Mutating a nanobody against a Nevskia BamE domain protein

The target is an outer membrane protein assembly factor BamE domain-containing protein from Nevskia, possibly just one domain of it. The binder is a 122-residue nanobody. Structures and changes in binding all come from a computational model, and none is measured.

Target sequence: MNAFRAVTLAGVFALAACSSKVTPENYDKIGPGMSRAEVHAILGKPDDVNAEDIGGLLSLSKERWHAGKKVLTVTYGNDSVALKSFETESDTPK

Starting nanobody: QVQLAESGGGLVQAGGSLRLSCAASGRQEQVVFIGWFRQAPGKERDFVAGIFWLFEIMYYADSVKGRFTITRDNYKNTLYLQMDSLKPEDTAVYYCKGFVWKDDAEGFPFVWGQGTLVTVSS

The two are predicted to dock like this:
């Protein structure tokens, strides 16, 4: 009883499961003032997180989720959604 | 590119008022947040007041609350800083800073304006 090929089957399930949450439908559910926790409940864990503190008063943070060549980006002021986008990722560094 | 231009600085007596303007041009639709910062001689740039452009969520440093007010003119793409009850400690070069949104940028790309000097004499 040798199940070496059965071990690789788990990788296939993981790939299929990872593609389902970053969709136009879920993007449309993200609204202004929504908390980070609420966004994560819709989109799952972000792929990238960046934050910048401004004078101890305001934290800007940006979270990104990749869906193929498209990237869904949510920008927060403190814990509130301030902007969102769902665009094709640029190859040009800026 | 987004470009920012400040105006309205000058010399004023303590207790007086000034209004600064920060006009955004170019690709201003990419601006997430515009804020006023100030730099007194020998000090770092400190946050004064700012706004998340789309939703008008406003923030003020404690040192200026009740004295300074920001307002937005979305038609002119201009942020105003109304400075009332000015004190000598408000003397600084005032800059506007725009944090811009880009899909593929790490961190928060930004632009500074050139600055406008405010001098408050005692």
């Amino acid at each position: 009883m040798n199940a070496f090929r059965a071990v690789t089957l788990a990788g296939v399930f993981a790939l299929a499961a990872c593609s389902s949450k970053v969709t136009p439908e879920n993007y449309d559910k993200i609204g202004p003032g929504m908390s980070r926790a609420e966004v994560h409940a819709i989109l799952g864990k972000p792929d990238d997180v960046n934050a910048e503190d401004i004078g101890g008063l305001l934290s800007l943070s940006k979270e990104r989720w990749h869906a193929g060549k498209k990237v869904l980006t949510v920008t927060y002021g403190n814990d509130s959604v301030a902007l969102k986008s769902f665009e094709t990722e640029s190859d040009t560094p800026k | 590119q987004v470009q920012l231009a400040e105006s309205g600085g000058g010399l004023v007596q303590a207790g007086g008022s000034l209004r600064l303007s920060c006009a955004a041009s170019g690709r201003q639709e990419q601006v997430v947040f515009i804020g006023w910062f100030r730099q007194a001689p020998g000090k770092e740039r400190d946050f004064v007041a700012g706004i998340f452009w789309l939703f008008e969520i406003m923030y003020y440093a404690d040192s200026v609350k009740g004295r300074f007010t920001i307002t937005r003119d979305n038609y002119k793409n201009t942020l105003y800083l109304q400075m009332d009850s000015l004190k000598p400690e408000d003397t600084a070069v005032y800059y506007c800073k725009g944090f811009v949104w880009k899909d593929d940028a790490e961190g928060f790309p930004f632009v500074w304006g050139q600055g406008t000097l405010v001098t408050v004499s005692s």

Numbering is sequential along each chain, with no antibody scheme, and residues are the nanobody's unless marked as the target's.

The starting design lies across the target's strands. Phe33 in CDR1, Phe52 and Tyr59 in CDR2 and framework Phe47 gather around target Leu57 and Leu58, while Val32 and Leu54 meet target Leu83. CDR3 sets Phe99 and Phe108 against target Leu60, and its backbone hydrogen bonds to target Lys62. Each variant is compared with the parent sequence, the best design so far.

1. The first variant changes glutamine 30 to tyrosine, phenylalanine 55 to leucine, aspartate 103 to proline and glutamate 106 to isoleucine. Only Phe55 is well engaged beforehand, on target Pro32 and Ala82. The variant far outperforms the start in silico and becomes the parent sequence. Leu55 keeps target Ala82, and Pro103 packs against target Thr73 and Ser85. Proline may stiffen CDR3 usefully, though no mutation can be credited alone.

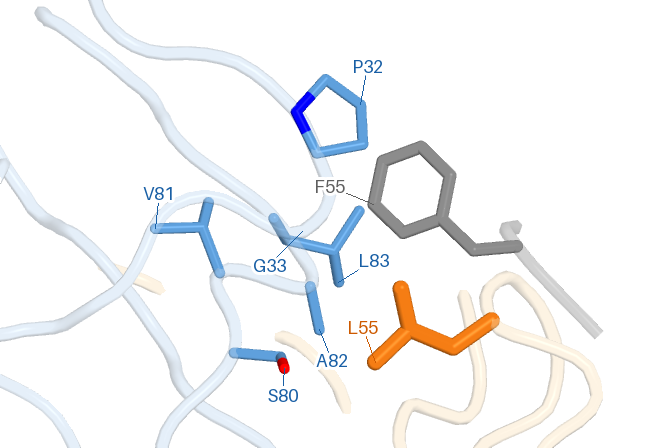
Phenylalanine 55 to leucine near target Pro32 and Ala82, with the old side chain gray, the new one orange and target residues blue. Here and below, any dashes link polar atoms that lie close in one sampled model; the text goes by what most predictions agree on, which may be fewer bonds.

2. Valine 32 to serine comes with tyrosine 59 to phenylalanine. Val32 rests on target Leu60 and Leu83, while Tyr59 touches target Leu58 and hydrogen bonds to target Asn78. The pair is predicted to be severely damaging. Ser32 only grazes target Leu83 and Phe59 cannot make the hydrogen bond, so both losses may contribute.

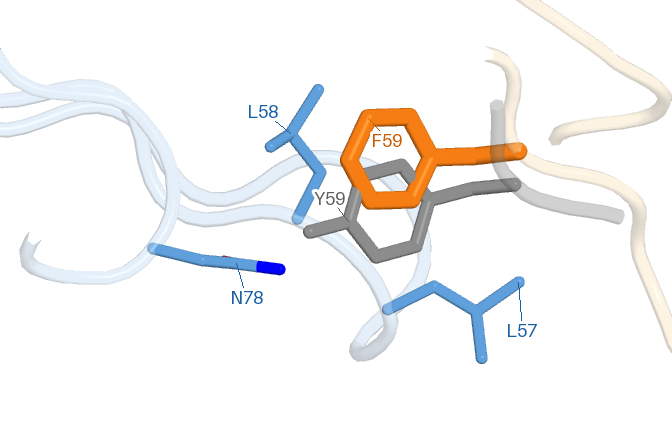
Tyrosine 59 to phenylalanine beside target Leu57, Leu58 and Asn78.

3. This variant takes phenylalanine 52 to threonine, leucine 54 to isoleucine, isoleucine 106 to leucine and phenylalanine 108 to tyrosine. Phe52 and Phe108 flank target Leu60, Leu54 meets target Leu83, and Ile106 brushes target Asn50. The result is far inferior by the score. Tyr108 adds hydrogen bonds to target Ser61 and Thr75, but Thr52 retains only target Leu58. A polar hydroxyl may suit that greasy patch poorly.

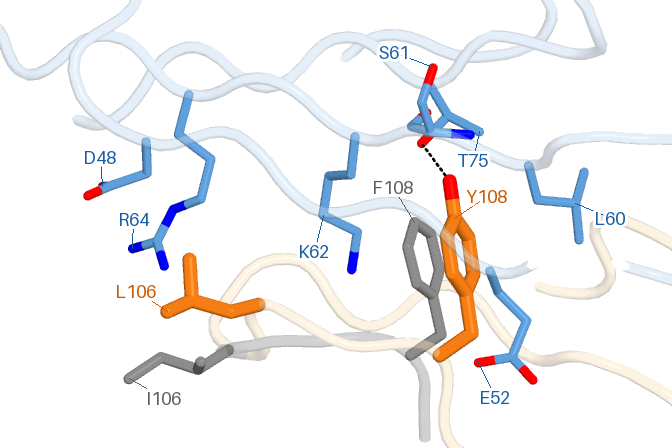
Phenylalanine 108 to tyrosine and isoleucine 106 to leucine near target Asp48, Ser61 and Lys62.

4. The sole mutation is phenylalanine 99 to tyrosine, at a ring lying on target Glu52, Ile54 and Leu60. It is expected to enhance affinity and is carried forward. Tyr99 preserves the packing and hydrogen bonds to target Glu52. The added hydroxyl probably suits this border between hydrophobic and acidic surface.

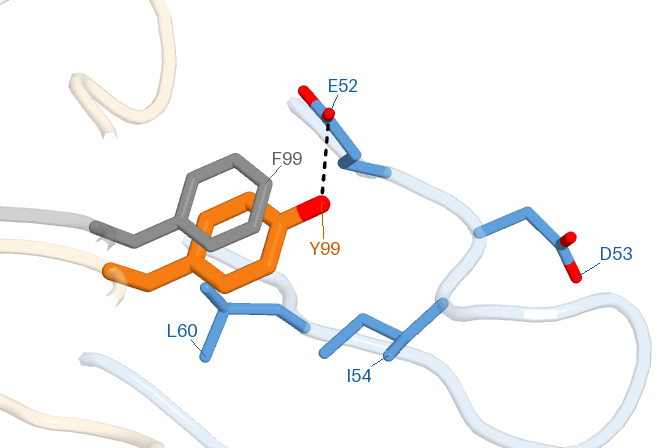
Phenylalanine 99 to tyrosine with target Glu52, Ile54 and Leu60.

5. CDR3 receives tryptophan 101 to alanine, lysine 102 to glutamate, proline 109 to aspartate and phenylalanine 110 to histidine. Trp101 covers target Thr75 and Leu83 through Ser85, the Lys102 backbone bonds to target Lys62, and the others lack steady contacts. The set is predicted to be advantageous and joins the parent sequence. Ala101 meets target Lys62, His110 hydrogen bonds to target Glu52, and Tyr30 now reaches target Ser85 and Glu87. Removing the bulky tryptophan may let the loops settle differently.

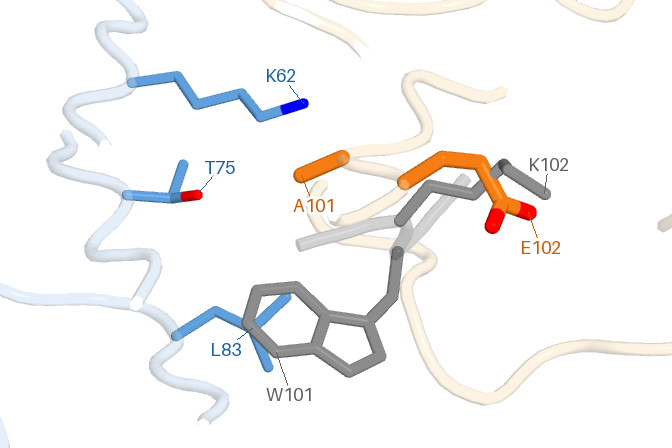
Tryptophan 101 to alanine and lysine 102 to glutamate near target Lys62, Thr75 and Leu83, with the old binder laid onto the new pose.

6. Leucine 55 to proline is paired with phenylalanine 108 to tyrosine. Leu55 touches target Pro32 and Ala82, and Phe108 spans target Glu52, Leu60 through Lys62, and Thr75. This variant underperforms badly in silico. Those contacts survive and Tyr108 bonds to the backbone of target Ser61, so the contacts leave the drop unexplained. Proline might strain CDR2.

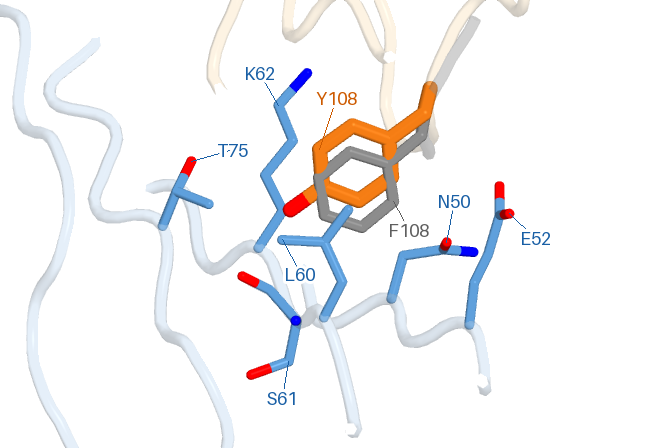
Phenylalanine 108 to tyrosine among target Glu52, Leu60, Ser61 and Lys62.

7. Next come valine 32 to isoleucine and glutamate 102 to tryptophan. Val32 sits on target Thr75 and Leu83, and the Glu102 backbone bonds to target Lys62. Affinity is expected to fall sharply. That bond persists, but Ile32 shifts to target Leu60, Thr75 and Ala82, while Tyr30 leaves target Ser85 and Glu87. Added bulk may displace CDR1.

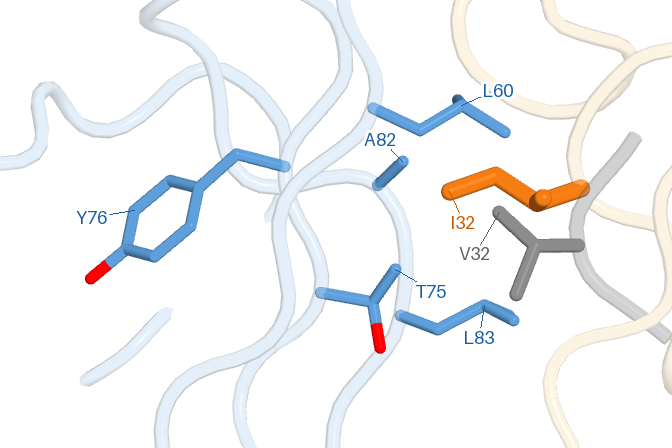
Valine 32 to isoleucine near target Leu60, Thr75, Ala82 and Leu83.

8. The mutations are tyrosine 30 to lysine, valine 32 to arginine, aspartate 104 to glycine and phenylalanine 108 to leucine. Tyr30 hydrogen bonds to target Glu87, Asp104 lies near the like-charged target Glu89, and Val32 and Phe108 both touch target Thr75. By the score, the variant is greatly inferior. The model cannot place it reliably, although a long, charged arginine plausibly misfits the valine's site.

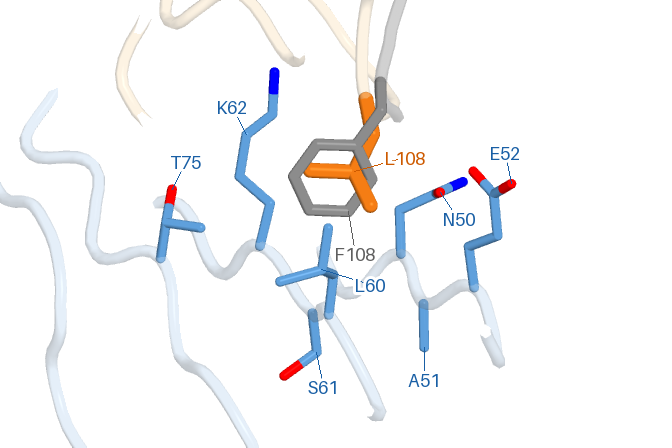
Phenylalanine 108 to leucine with target Glu52, Leu60 and Lys62.

9. In CDR2, phenylalanine 52 to valine accompanies leucine 55 to valine. Phe52 contacts target Leu58, Leu60, Gly77 and Ala82, and Leu55 contacts target Pro32 and Ala82. The variant outperforms the parent sequence in silico and replaces it. Both valines touch the target only lightly, but Phe33 gains target Leu60 and Tyr59 gains target Leu57. Smaller side chains may let these neighbors seat better.

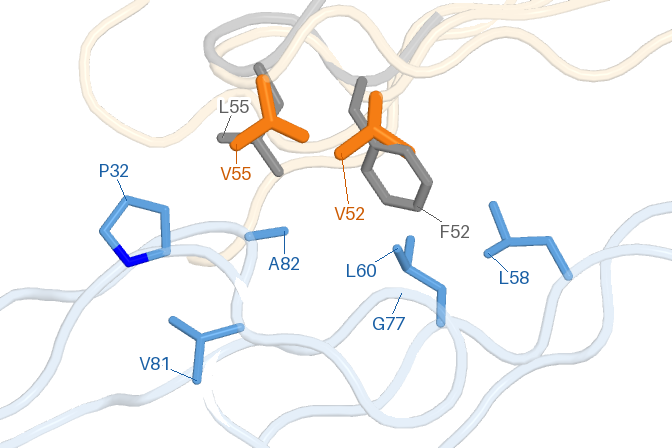
Phenylalanine 52 to valine and leucine 55 to valine near target Pro32, Leu58 and Ala82.

10. This variant combines valine 52 to phenylalanine, tyrosine 59 to glutamate, glutamate 102 to asparagine and alanine 105 to aspartate. Val52 skims target Leu58, Tyr59 covers target Leu57 and Leu58, and Glu102 forms a salt bridge with target Lys94. The Glu102 and Ala105 backbones bond to target Lys62. The set is predicted to be tolerated, with no clear gain, and is not kept. The backbone bonds remain. Renewed Phe52 packing and a Glu59 hydrogen bond to target Asn78 may offset the lost salt bridge.

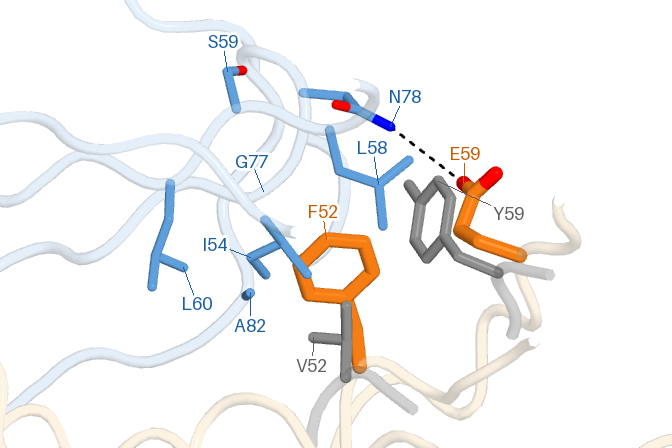
Valine 52 to phenylalanine and tyrosine 59 to glutamate near target Leu58, Gly77 and Asn78.

11. Valine 32 to isoleucine and valine 52 to threonine join tyrosine 59 to tryptophan and tyrosine 99 to lysine. The old residues line the hydrophobic stretch of target Ile54, Leu57, Leu58 and Leu60. The combination is expected to reduce affinity greatly. No trustworthy binding arrangement emerges, so the cause cannot be traced.

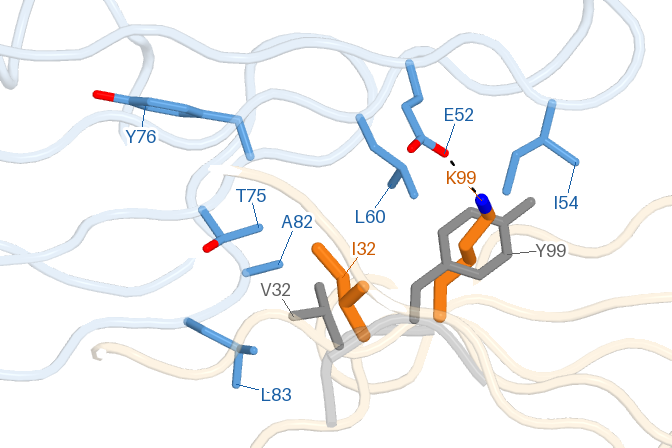
Valine 32 to isoleucine and tyrosine 99 to lysine near target Ile54, Leu60 and Leu83.

12. Here the changes are tyrosine 30 to glycine, phenylalanine 33 to methionine, valine 52 to threonine and alanine 101 to serine. Tyr30 holds target Ser85 and Glu87, Phe33 spans target Ile54, Leu58 and Leu60, Val52 skims target Leu58, and Ala101 meets target Lys62. The model predicts heavy damage. Gly30 gives up the tyrosine's contacts and Met33 loses target Leu60. These losses probably outweigh new hydrogen bonds from Ser101 to target Lys62 and Thr75.

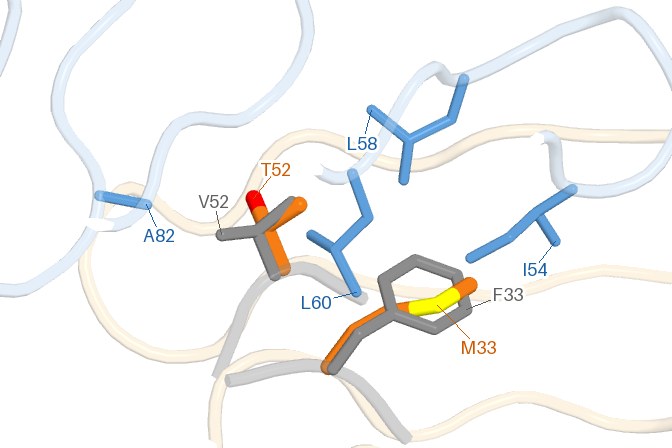
Phenylalanine 33 to methionine and valine 52 to threonine with target Ile54, Leu58 and Leu60.

13. The variant carries tyrosine 59 to leucine, tyrosine 99 to lysine, isoleucine 106 to lysine and phenylalanine 108 to leucine. Tyr59 rests on target Leu57 and Leu58, Tyr99 and Phe108 share target Leu60, and Ile106 touches target Asp48. It underperforms in silico. Lys99 makes a salt bridge with target Glu52, but Leu59 loses target Leu57, and Leu108 loses target Ser61 and Thr75. The charge pair apparently cannot make up for thinner packing.

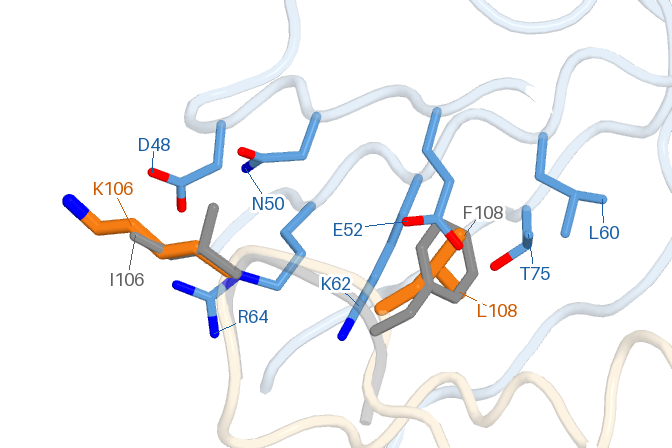
Phenylalanine 108 to leucine and isoleucine 106 to lysine near target Asp48, Leu60, Lys62 and Arg64.

14. Valine 31 to leucine and tyrosine 59 to phenylalanine come with proline 103 to serine and glycine 107 to aspartate. Val31 grazes target Leu83, Tyr59 covers target Leu57 and Leu58, and the Pro103 and Gly107 backbones bond to target Arg64 and Lys62, respectively. The outcome is far inferior by the score. Phe59 keeps its packing, but Ser103 bonds instead to target Thr73 and Glu87, and Asp107 to target Asn50. This exchange of partners suggests a less favorable CDR3 position.

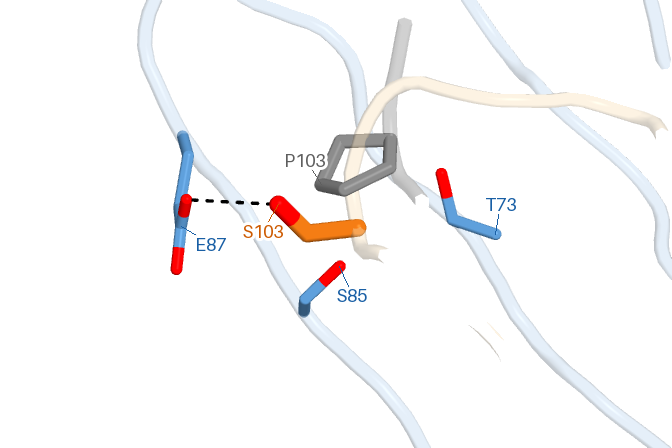
Proline 103 to serine beside target Thr73, Ser85 and Glu87.

15. Tyrosine 99 to serine is tested with glycine 107 to arginine. Tyr99 lies on target Ile54 and Leu60, and the Gly107 backbone bonds to target Lys62. The pair is expected to reduce affinity. Arg107 preserves the bond, whereas Ser99 hardly reaches either hydrophobic residue. A hydroxyl without the ring seems insufficient.

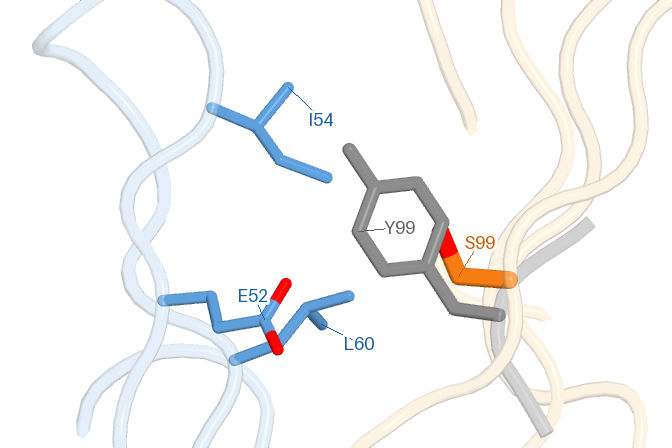
Tyrosine 99 to serine with target Glu52, Ile54 and Leu60.

16. This variant changes valine 55 to isoleucine, alanine 105 to glutamine, glycine 107 to glutamine and phenylalanine 108 to tyrosine. Val55 brushes target Pro32 and Ala82, while the others all engage target Lys62. It performs about equally in silico, and the parent sequence stays. Ile55 packs on target Ala82, both glutamines keep their backbone bonds, and Tyr108 again bonds to target Ser61. Tyr108 can evidently be accommodated, which suggests that accompanying mutations mattered in variants 3 and 6.

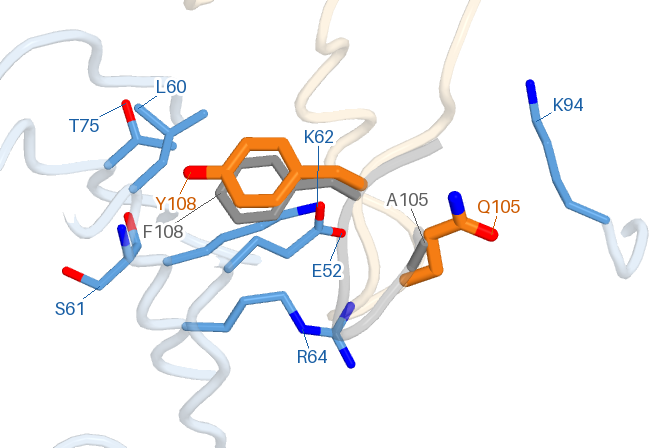
Phenylalanine 108 to tyrosine and alanine 105 to glutamine near target Ser61, Lys62 and Arg64.

The best design is variant 9, which also carries the changes of variants 1, 4 and 5. It is far superior to the start by the score, and its interface is modelled with confidence.

Final nanobody: QVQLAESGGGLVQAGGSLRLSCAASGRQEYVVFIGWFRQAPGKERDFVAGIVWLVEIMYYADSVKGRFTITRDNYKNTLYLQMDSLKPEDTAVYYCKGYVAEPDAIGFDHVWGQGTLVTVSS

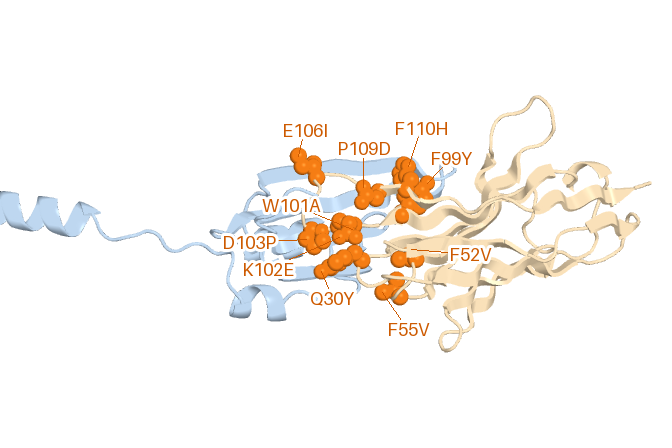
The final complex, with the target pale blue, the binder pale orange and side chains that differ from the start as orange spheres.

The predictions favor a binder that covers target Ile54, Leu57, Leu58 and Leu60 with aromatic rings, here Phe33, Phe47, Tyr59, Tyr99 and Phe108. Tyr99 is the only individually demonstrated gain, although its hydrogen bond to target Glu52 is absent from the final model, where His110 makes one. Compact Val32 fits among target Leu60, Thr75 and Leu83, Tyr30 engages target Ser85 and Glu87, and small nonpolar residues suffice at 52, 55 and 101. CDR3 is best left with its backbone bonded to target Lys62 and Arg64, retaining Pro103, while 105 and 107 accept larger polar side chains.

The predictions disfavor replacing Val32 or Tyr30, putting threonine at 52 or proline at 55, and removing the rings at 33, 99 or 108, though each was tested only alongside other mutations. Extra hydrogen bonds or salt bridges are no reason to give up hydrophobic packing on this target.